User: How can a binder grip a surface where charged side chains surround small nonpolar patches of proline and alanine? This site belongs to a predicted bacterial acetyltransferase.

Target sequence: MNIEKLEKHPHLVPEIAEMLQAQWSDLTRWSSASEIAERLARRNSGLNKEFTLLILADDGRVSGTVSVMLYELNDIQERQYWLGEVFTPLAYRGRGIATQLIKAGIEQCRQFGISHLYLYTPDQQALYRKLGWHEIEQRQVSGEQVSVMQLTLHP

Starting minibinder: MRLPFGVSEEAFEEYFRERGLSDEDAALYIRLQGLVYMALRKNPGKLPKDADEFLDGMRKSGLFKIAEKLKDSPEAREIAKLVYADVMEAESR

Predicted structure:
Amino acid sequence: MNIEKLEKHPHLVPEIAEMLQAQWSDLTRWSSASEIAERLARRNSGLNKEFTLLILADDGRVSGTVSVMLYELNDIQERQYWLGEVFTPLAYRGRGIATQLIKAGIEQCRQFGISHLYLYTPDQQALYRKLGWHEIEQRQVSGEQVSVMQLTLHP
Amino acid sequence: MRLPFGVSEEAFEEYFRERGLSDEDAALYIRLQGLVYMALRKNPGKLPKDADEFLDGMRKSGLFKIAEKLKDSPEAREIAKLVYADVMEAESR
């Protein structure tokens, strides 16, 4: 499977925006496909070391995504870079797609010189621990208890 | 030459260099590509006739914050025209 940068496939922005909206429409930030598309498109520039990676299935459909973005939670200034928008459609699950994408995102962050990568998750703590993340706190995000997790990246 | 989809990083950078685009202008180009495609998806039977109509539609919709930033920048409008032309040509194939 080949990992692609969304910036090289601008025609896929609508499909990904709609997929993310469908998955997380109960969260305000993901309730509008147009607003999601604007953020995807802005991050494609790479000027802020933000990006989205994807894998295409044989039928040309997006089989998975991962994004790295600035300040998904913005209350602590030293927590700059956040992994999120990790999504694999049901039809493509069980093939290691999410793990491949997360590992590629980590490598891209390392190449950008990013020292710490954050995420929050209500229910995927075991997955991220296997990948080297550790919990640094628990808090409420959008009315849901989540773990905030940190990965330290080595050059 | 138009950028084909799936081009190498070097080809992408060469395209912007050949046109004399600053890093900021290249970033704007890339950002606008996705938004043109999103607009095409939302309104497949009613295409803007040119980049100015596209930008005006984005501004009036209130859906894309970039449209407010473009209203005072002739350079940004020229980048928008380039993007729109490139996307429309790619979609006519």

Model: It has to cover those patches without stranding nearby charges away from water or a partner. All structures and binding effects here are computed; none of these binders has been made or assayed.

User: What happens with binder Glu9 to Asp and Leu63 to Phe?

Model: Glu9, in helix 1, pairs with target Lys5 but lies near the like-charged Glu7. Loop residue Leu63 touches target Ser34. The design is a better predicted binder and becomes the current lead. Asp9 pairs with target Lys5 and Lys8, though Glu7 remains close, while Phe63 keeps the Ser34 contact. The added salt bridge may explain the gain, but neither substitution is isolated.

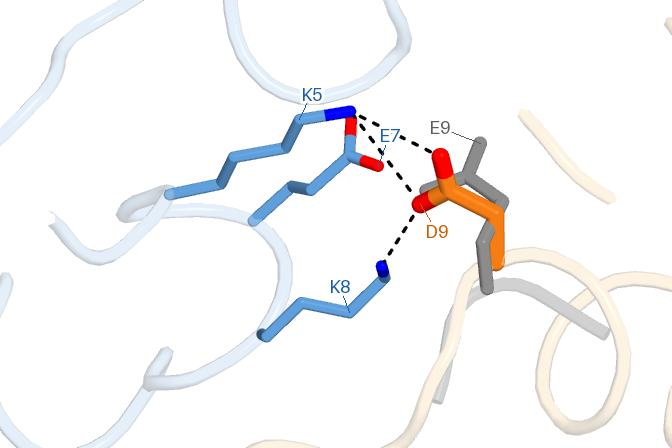
Glu9 to Asp, with the old side chain gray, the new one orange, and target Lys5, Glu7 and Lys8 blue. In every panel, a dashed line is a polar contact in that particular model; the text counts only contacts that most of the models share.

User: And adding Phe5 to Pro and Phe54 to Met?

Model: Phe5, in the N-terminal loop, rests against target Pro10 and His11; Phe54, in helix 3, has no lasting target contact. The pair is expected to help and is carried forward. Pro5 grazes target Glu4, His9 and Leu56, and Met54 stays off the interface. Proline may reshape the loop: binder Arg2 now meets target His11, Leu3 gains a backbone hydrogen bond to target His9, and Gly6 switches its bond from target Lys8 to Glu4.

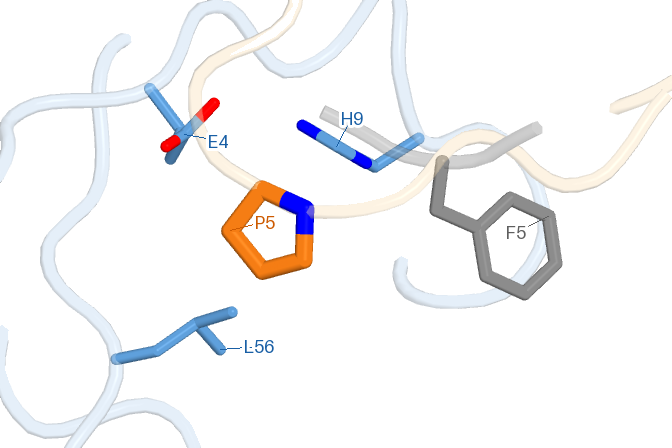
Phe5 to Pro near target Glu4, His9 and Leu56, with the old binder overlaid on the new pose.

User: What about Met38 to Phe, Arg41 to Tyr, Lys65 to Glu and Ala90 to Tyr?

Model: In helix 2, Met38 covers target Pro14, Ala33 and Ala37, while Arg41 touches target Pro14 and pairs with Glu18. The other two lack steady contacts. This is a better predicted binder, so all four enter the current lead. Phe38 additionally reaches target Ser34, Tyr41 lies against target Pro14 and Glu18, and Glu65 and Tyr90 remain unengaged. At the N-terminus, Met1 gains contact with target Lys8 and Pro10, and Arg2 hydrogen-bonds to target His11. The rings plausibly suit the nonpolar patch, though credit belongs to the set.

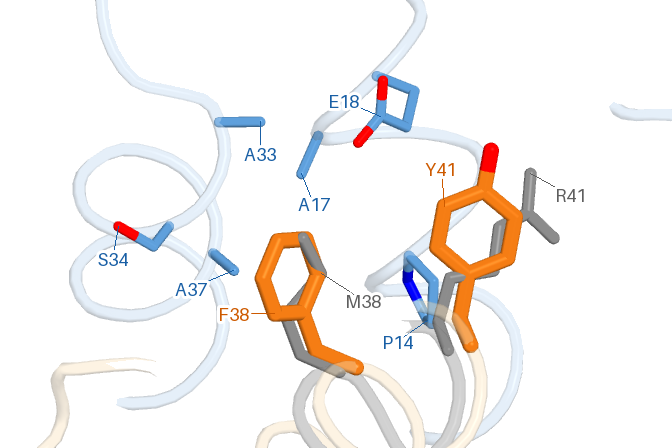
Met38 to Phe and Arg41 to Tyr beside target Pro14, Glu18, Ala33, Ser34 and Ala37.

User: How about Arg2 to Leu, Arg31 to Tyr, Gln33 to Arg and Phe38 to Pro?

Model: Arg2 bonds to target His11, Arg31 pairs with target Glu38, Gln33 touches target Pro10, and Phe38 covers the Pro14 patch. The result is a far poorer predicted binder, with no reliable placement. Proline may disrupt helix 2, compounding the loss of a salt bridge.

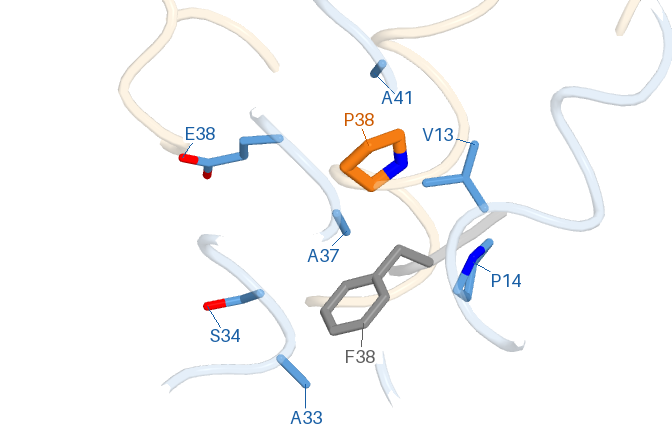
Phe38 to Pro near target Pro14, Ala33 and Ala37.

User: Pro4 to Asn, Gly6 to Asn, Phe12 to Tyr and Phe38 to His?

Model: Pro4 skims target His9, Gly6 bonds to target Glu4, Phe12 leans on target Glu7 and Lys8, and Phe38 covers its patch. These substitutions are expected to hurt greatly. The pose is uncertain, but histidine may be too polar for that patch.

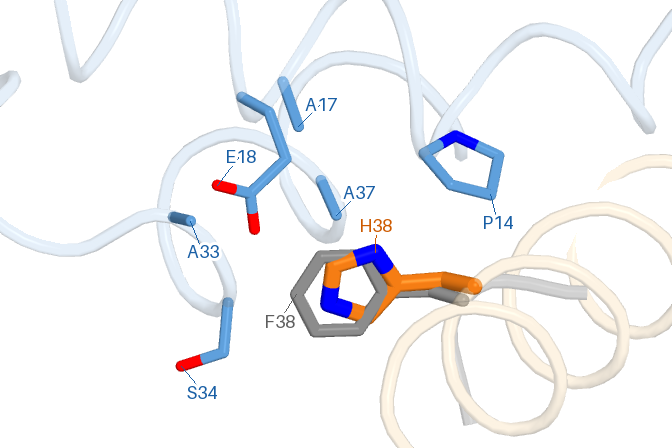
Phe38 to His, overlaid on the earlier pose, near target Pro14, Ser34 and Ala37.

User: What of Phe12 to Trp, Arg31 to Lys, Leu35 to Tyr and Phe38 to Ile?

Model: Phe12, Arg31 and Phe38 hold the contacts just described, and Leu35 sits against target Ala37, Glu38 and Ala41. This design is a much poorer predicted binder and has no trustworthy pose. Larger rings at binder positions 12 and 35 might crowd the interface.

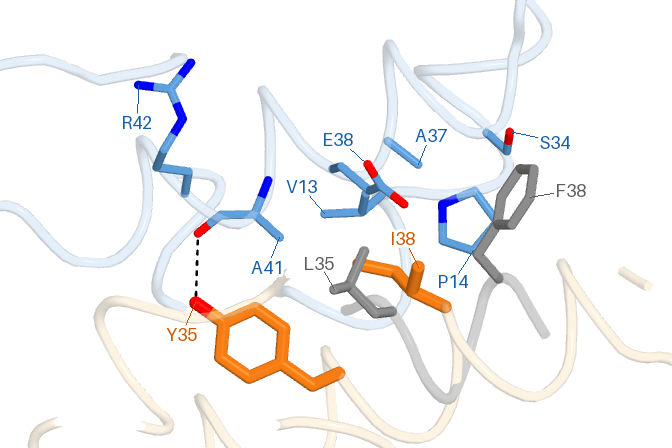
Phe38 to Ile and Leu35 to Tyr with target Pro14, Ala37, Glu38 and Ala41.

User: And Pro5 to His with Gly34 to Val?

Model: In the current lead, Pro5 rests on target Leu56, and Gly34, in helix 2, brushes target Pro10 and Val13. The pair is expected to hurt badly. His5 shifts to target Pro10 and His11, and Val34 presses on target Pro10, Val13 and Ala41. The binder's Met1 contacts and Arg2 hydrogen bond vanish, suggesting that the new packing comes at the loop's expense.

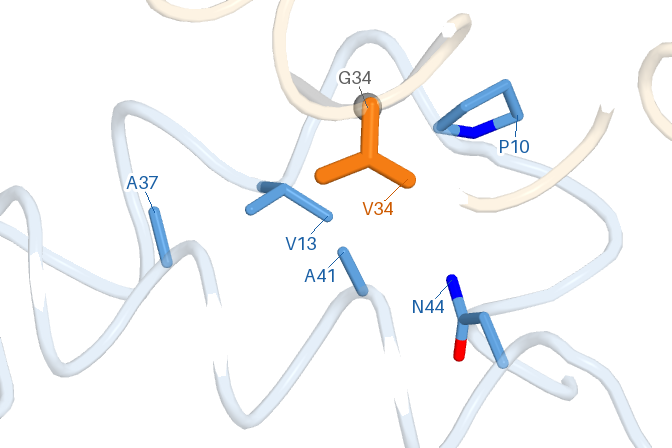
Gly34 to Val among target Pro10, Val13 and Ala41.

User: Leu3 to Phe and Phe38 to Glu?

Model: Leu3 has a backbone hydrogen bond to target His9, and Phe38 shields target Pro14 and Ala37. A far poorer predicted binder results, without a dependable pose. Putting a carboxylate on a nonpolar patch near target Glu18 is probably costly.

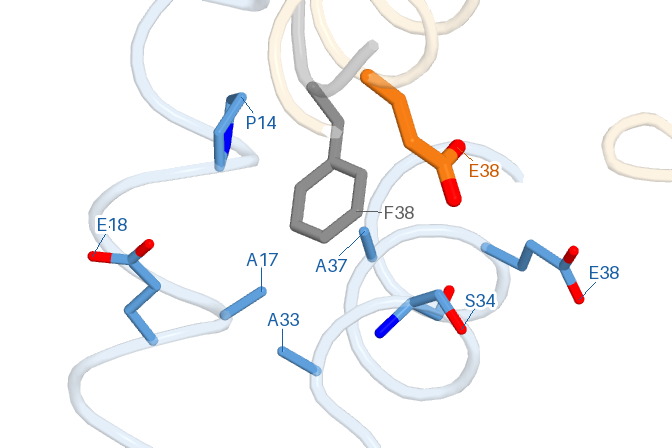
Phe38 to Glu near target Pro14, Glu18 and Ala37.

User: What follows from Asp9 to Glu, Gly34 to Ala, Phe38 to Met and Tyr84 to Phe?

Model: Asp9 bridges target Lys5 and Lys8, Gly34 skims target Pro10 and Val13, Phe38 covers its patch, and Tyr84 has no steady contact. The combination is expected to hurt substantially. Glu9 loses the salt bridge to target Lys8, Met38 misses target Ser34, Ala34 meets target Val13 and Ala41, and Phe84 stays unengaged. The Met1 contacts and Arg2 hydrogen bond disappear again. Either the reversions or added bulk at binder position 34 could be responsible.

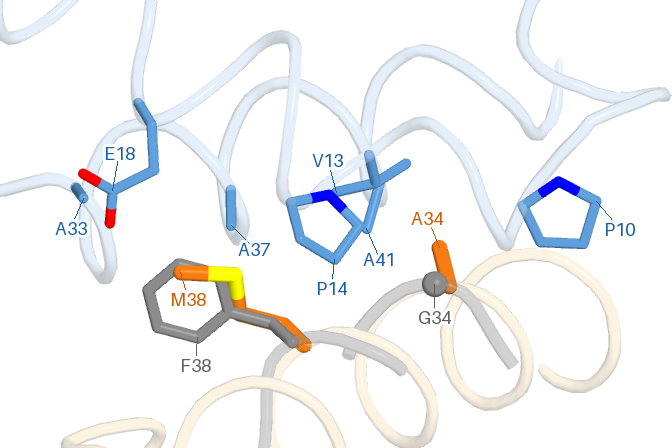
Phe38 to Met and Gly34 to Ala beside target Val13, Pro14, Ala37 and Ala41.

User: Gly6 to Ala, Phe12 to Asp, Ile30 to Val and Arg31 to Lys?

Model: Gly6 bonds to target Glu4, Phe12 and Ile30 both touch target Glu7, and Arg31 pairs with target Glu38. This makes a much poorer predicted binder whose placement is unresolved. Asp12 may repel target Glu7 while giving up the ring's packing.

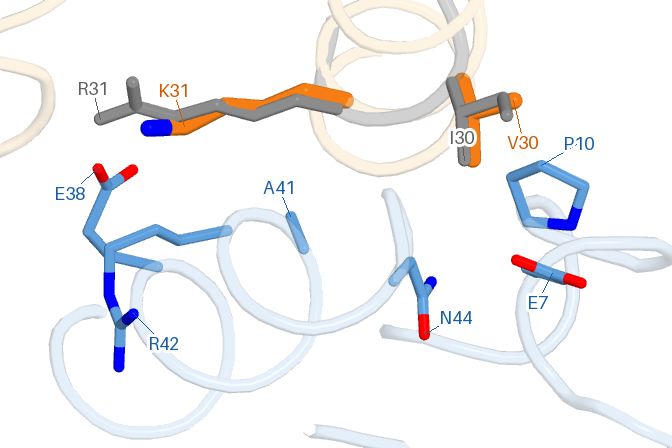
Arg31 to Lys and Ile30 to Val, overlaid on the earlier pose, near target Glu7, Glu38 and Asn44.

User: How do Phe12 to Leu, Tyr37 to Arg, Phe38 to Ile and Lys42 to Leu fare?

Model: Phe12 contacts target Glu7 and Lys8, Tyr37 and Phe38 share target Pro14, and Lys42 pairs with target Glu18. Replacing them is expected to hurt severely. No convincing pose emerges, perhaps because three rings and a charge partner go at once.

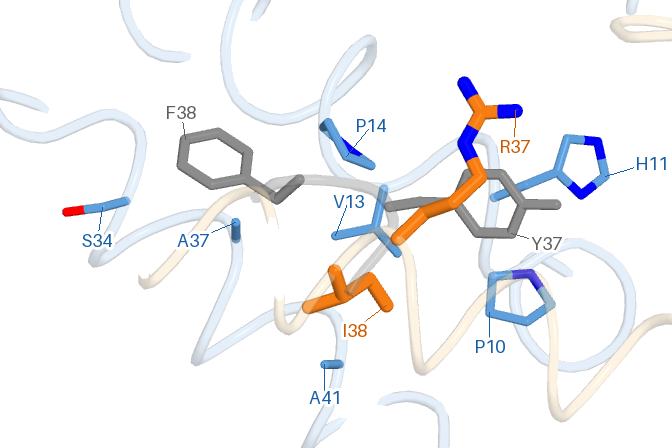
Phe38 to Ile and Tyr37 to Arg with target His11, Pro14 and Ala37.

User: Arg2 to Val, Leu3 to Gly, Leu35 to Glu and Phe38 to Leu?

Model: Arg2 and Leu3 bond to target His11 and His9, while Leu35 and Phe38 share target Ala37. The design is a far poorer predicted binder, and its contacts cannot be assigned. Glycine may loosen the loop, and Glu35 could repel target Glu38.

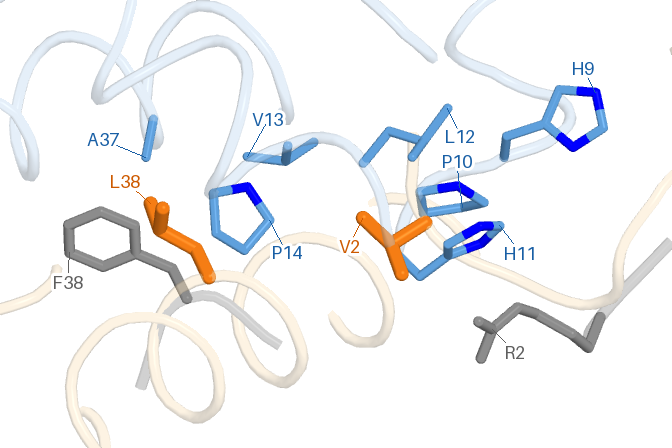
Phe38 to Leu and Arg2 to Val, overlaid on the earlier pose, near target His11, Pro14 and Ala37.

User: What about Tyr37 to Ser and Tyr41 to Lys?

Model: Tyr37 spans target His11 and Pro14, and Tyr41 spans target Pro14 and Glu18. The pair is expected to hurt considerably. Both replacements touch only Pro14, so Lys41 finds no salt bridge with target Glu18. The Met1 contacts and Arg2 hydrogen bond also go. Broad rings seem to cover this surface better.

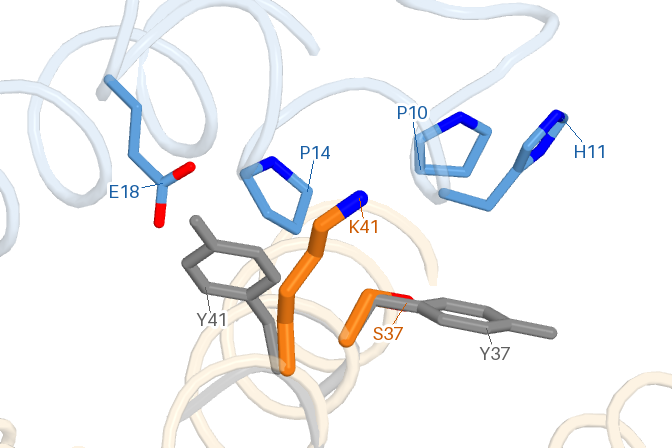
Tyr37 to Ser and Tyr41 to Lys beside target His11, Pro14 and Glu18.

User: And Phe38 to Ile with Tyr41 to Val?

Model: Both rings lie against target Pro14. Without them, the design is a much poorer predicted binder with no reliable pose. Hydrophobicity alone appears insufficient, since these beta-branched residues have less reach.

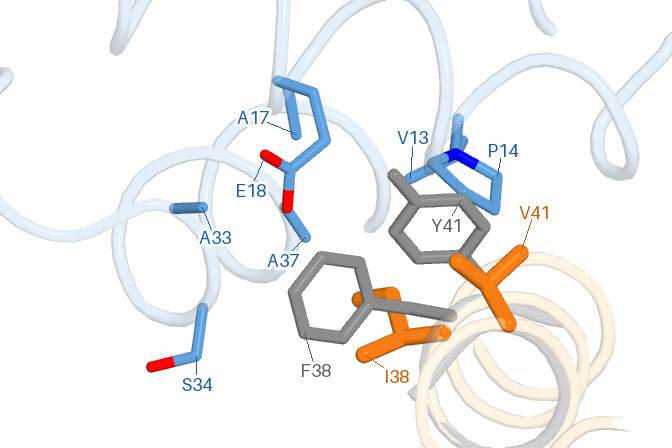
Phe38 to Ile and Tyr41 to Val, overlaid on the earlier pose, near target Pro14, Glu18 and Ala37.

User: Ser8 to Gln, Ala27 to Tyr, Gln33 to Tyr and Ser61 to His?

Model: Ala27 nestles against target Ser45 and Leu47, and Gln33 against target Pro10. Ser8 and Ser61 only graze target Lys8 and Ser34, respectively. The set is expected to hurt greatly, and the pose is uncertain. Tyrosine may not fit where alanine sits.

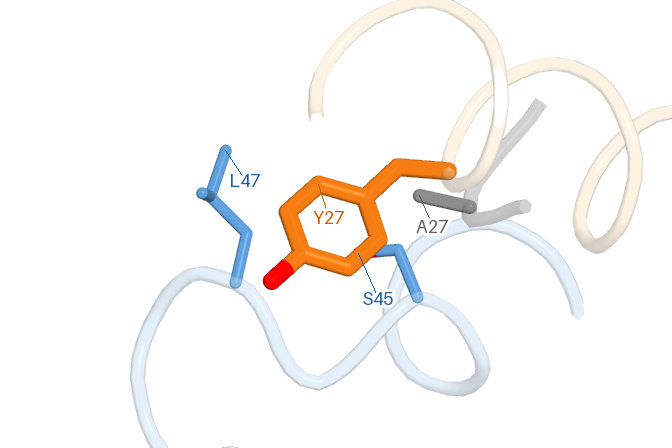
Ala27 to Tyr beside target Ser45 and Leu47.

User: Which design is best overall, and what does this target want?

Model: The current lead, which combines the substitutions of the first three designs, is a far better predicted binder than the start.

Its sequence: MRLPPGVSDEAFEEYFRERGLSDEDAALYIRLQGLVYFALYKNPGKLPKDADEMLDGMRKSGFFEIAEKLKDSPEAREIAKLVYADVMEYESR

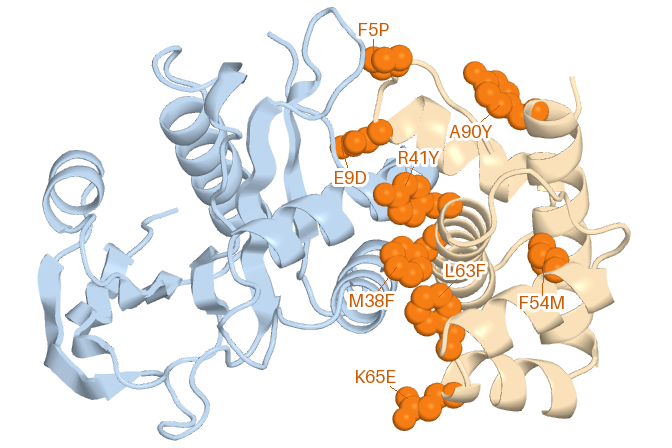
The final complex, with the target pale blue, the binder pale orange, and side chains that differ from the start as orange spheres.

The predictions favor aromatic residues at binder positions 37, 38 and 41 around target Pro14, supported by nonpolar Phe12, Ile30 and Leu35. They favor complementary charges, with binder Asp9 facing target Lys5 and Lys8, Arg31 facing target Glu38, and Lys42 facing target Glu18. They also favor an N-terminal loop containing Pro5 that hydrogen-bonds to target Glu4, Lys8, His9 and His11.

Things to avoid in the binder appear to be bulk at positions 27 and 34, acids at 12, 35 and 38, and loss of the helix 2 rings. Because every design changes several residues, each of these preferences remains an inference.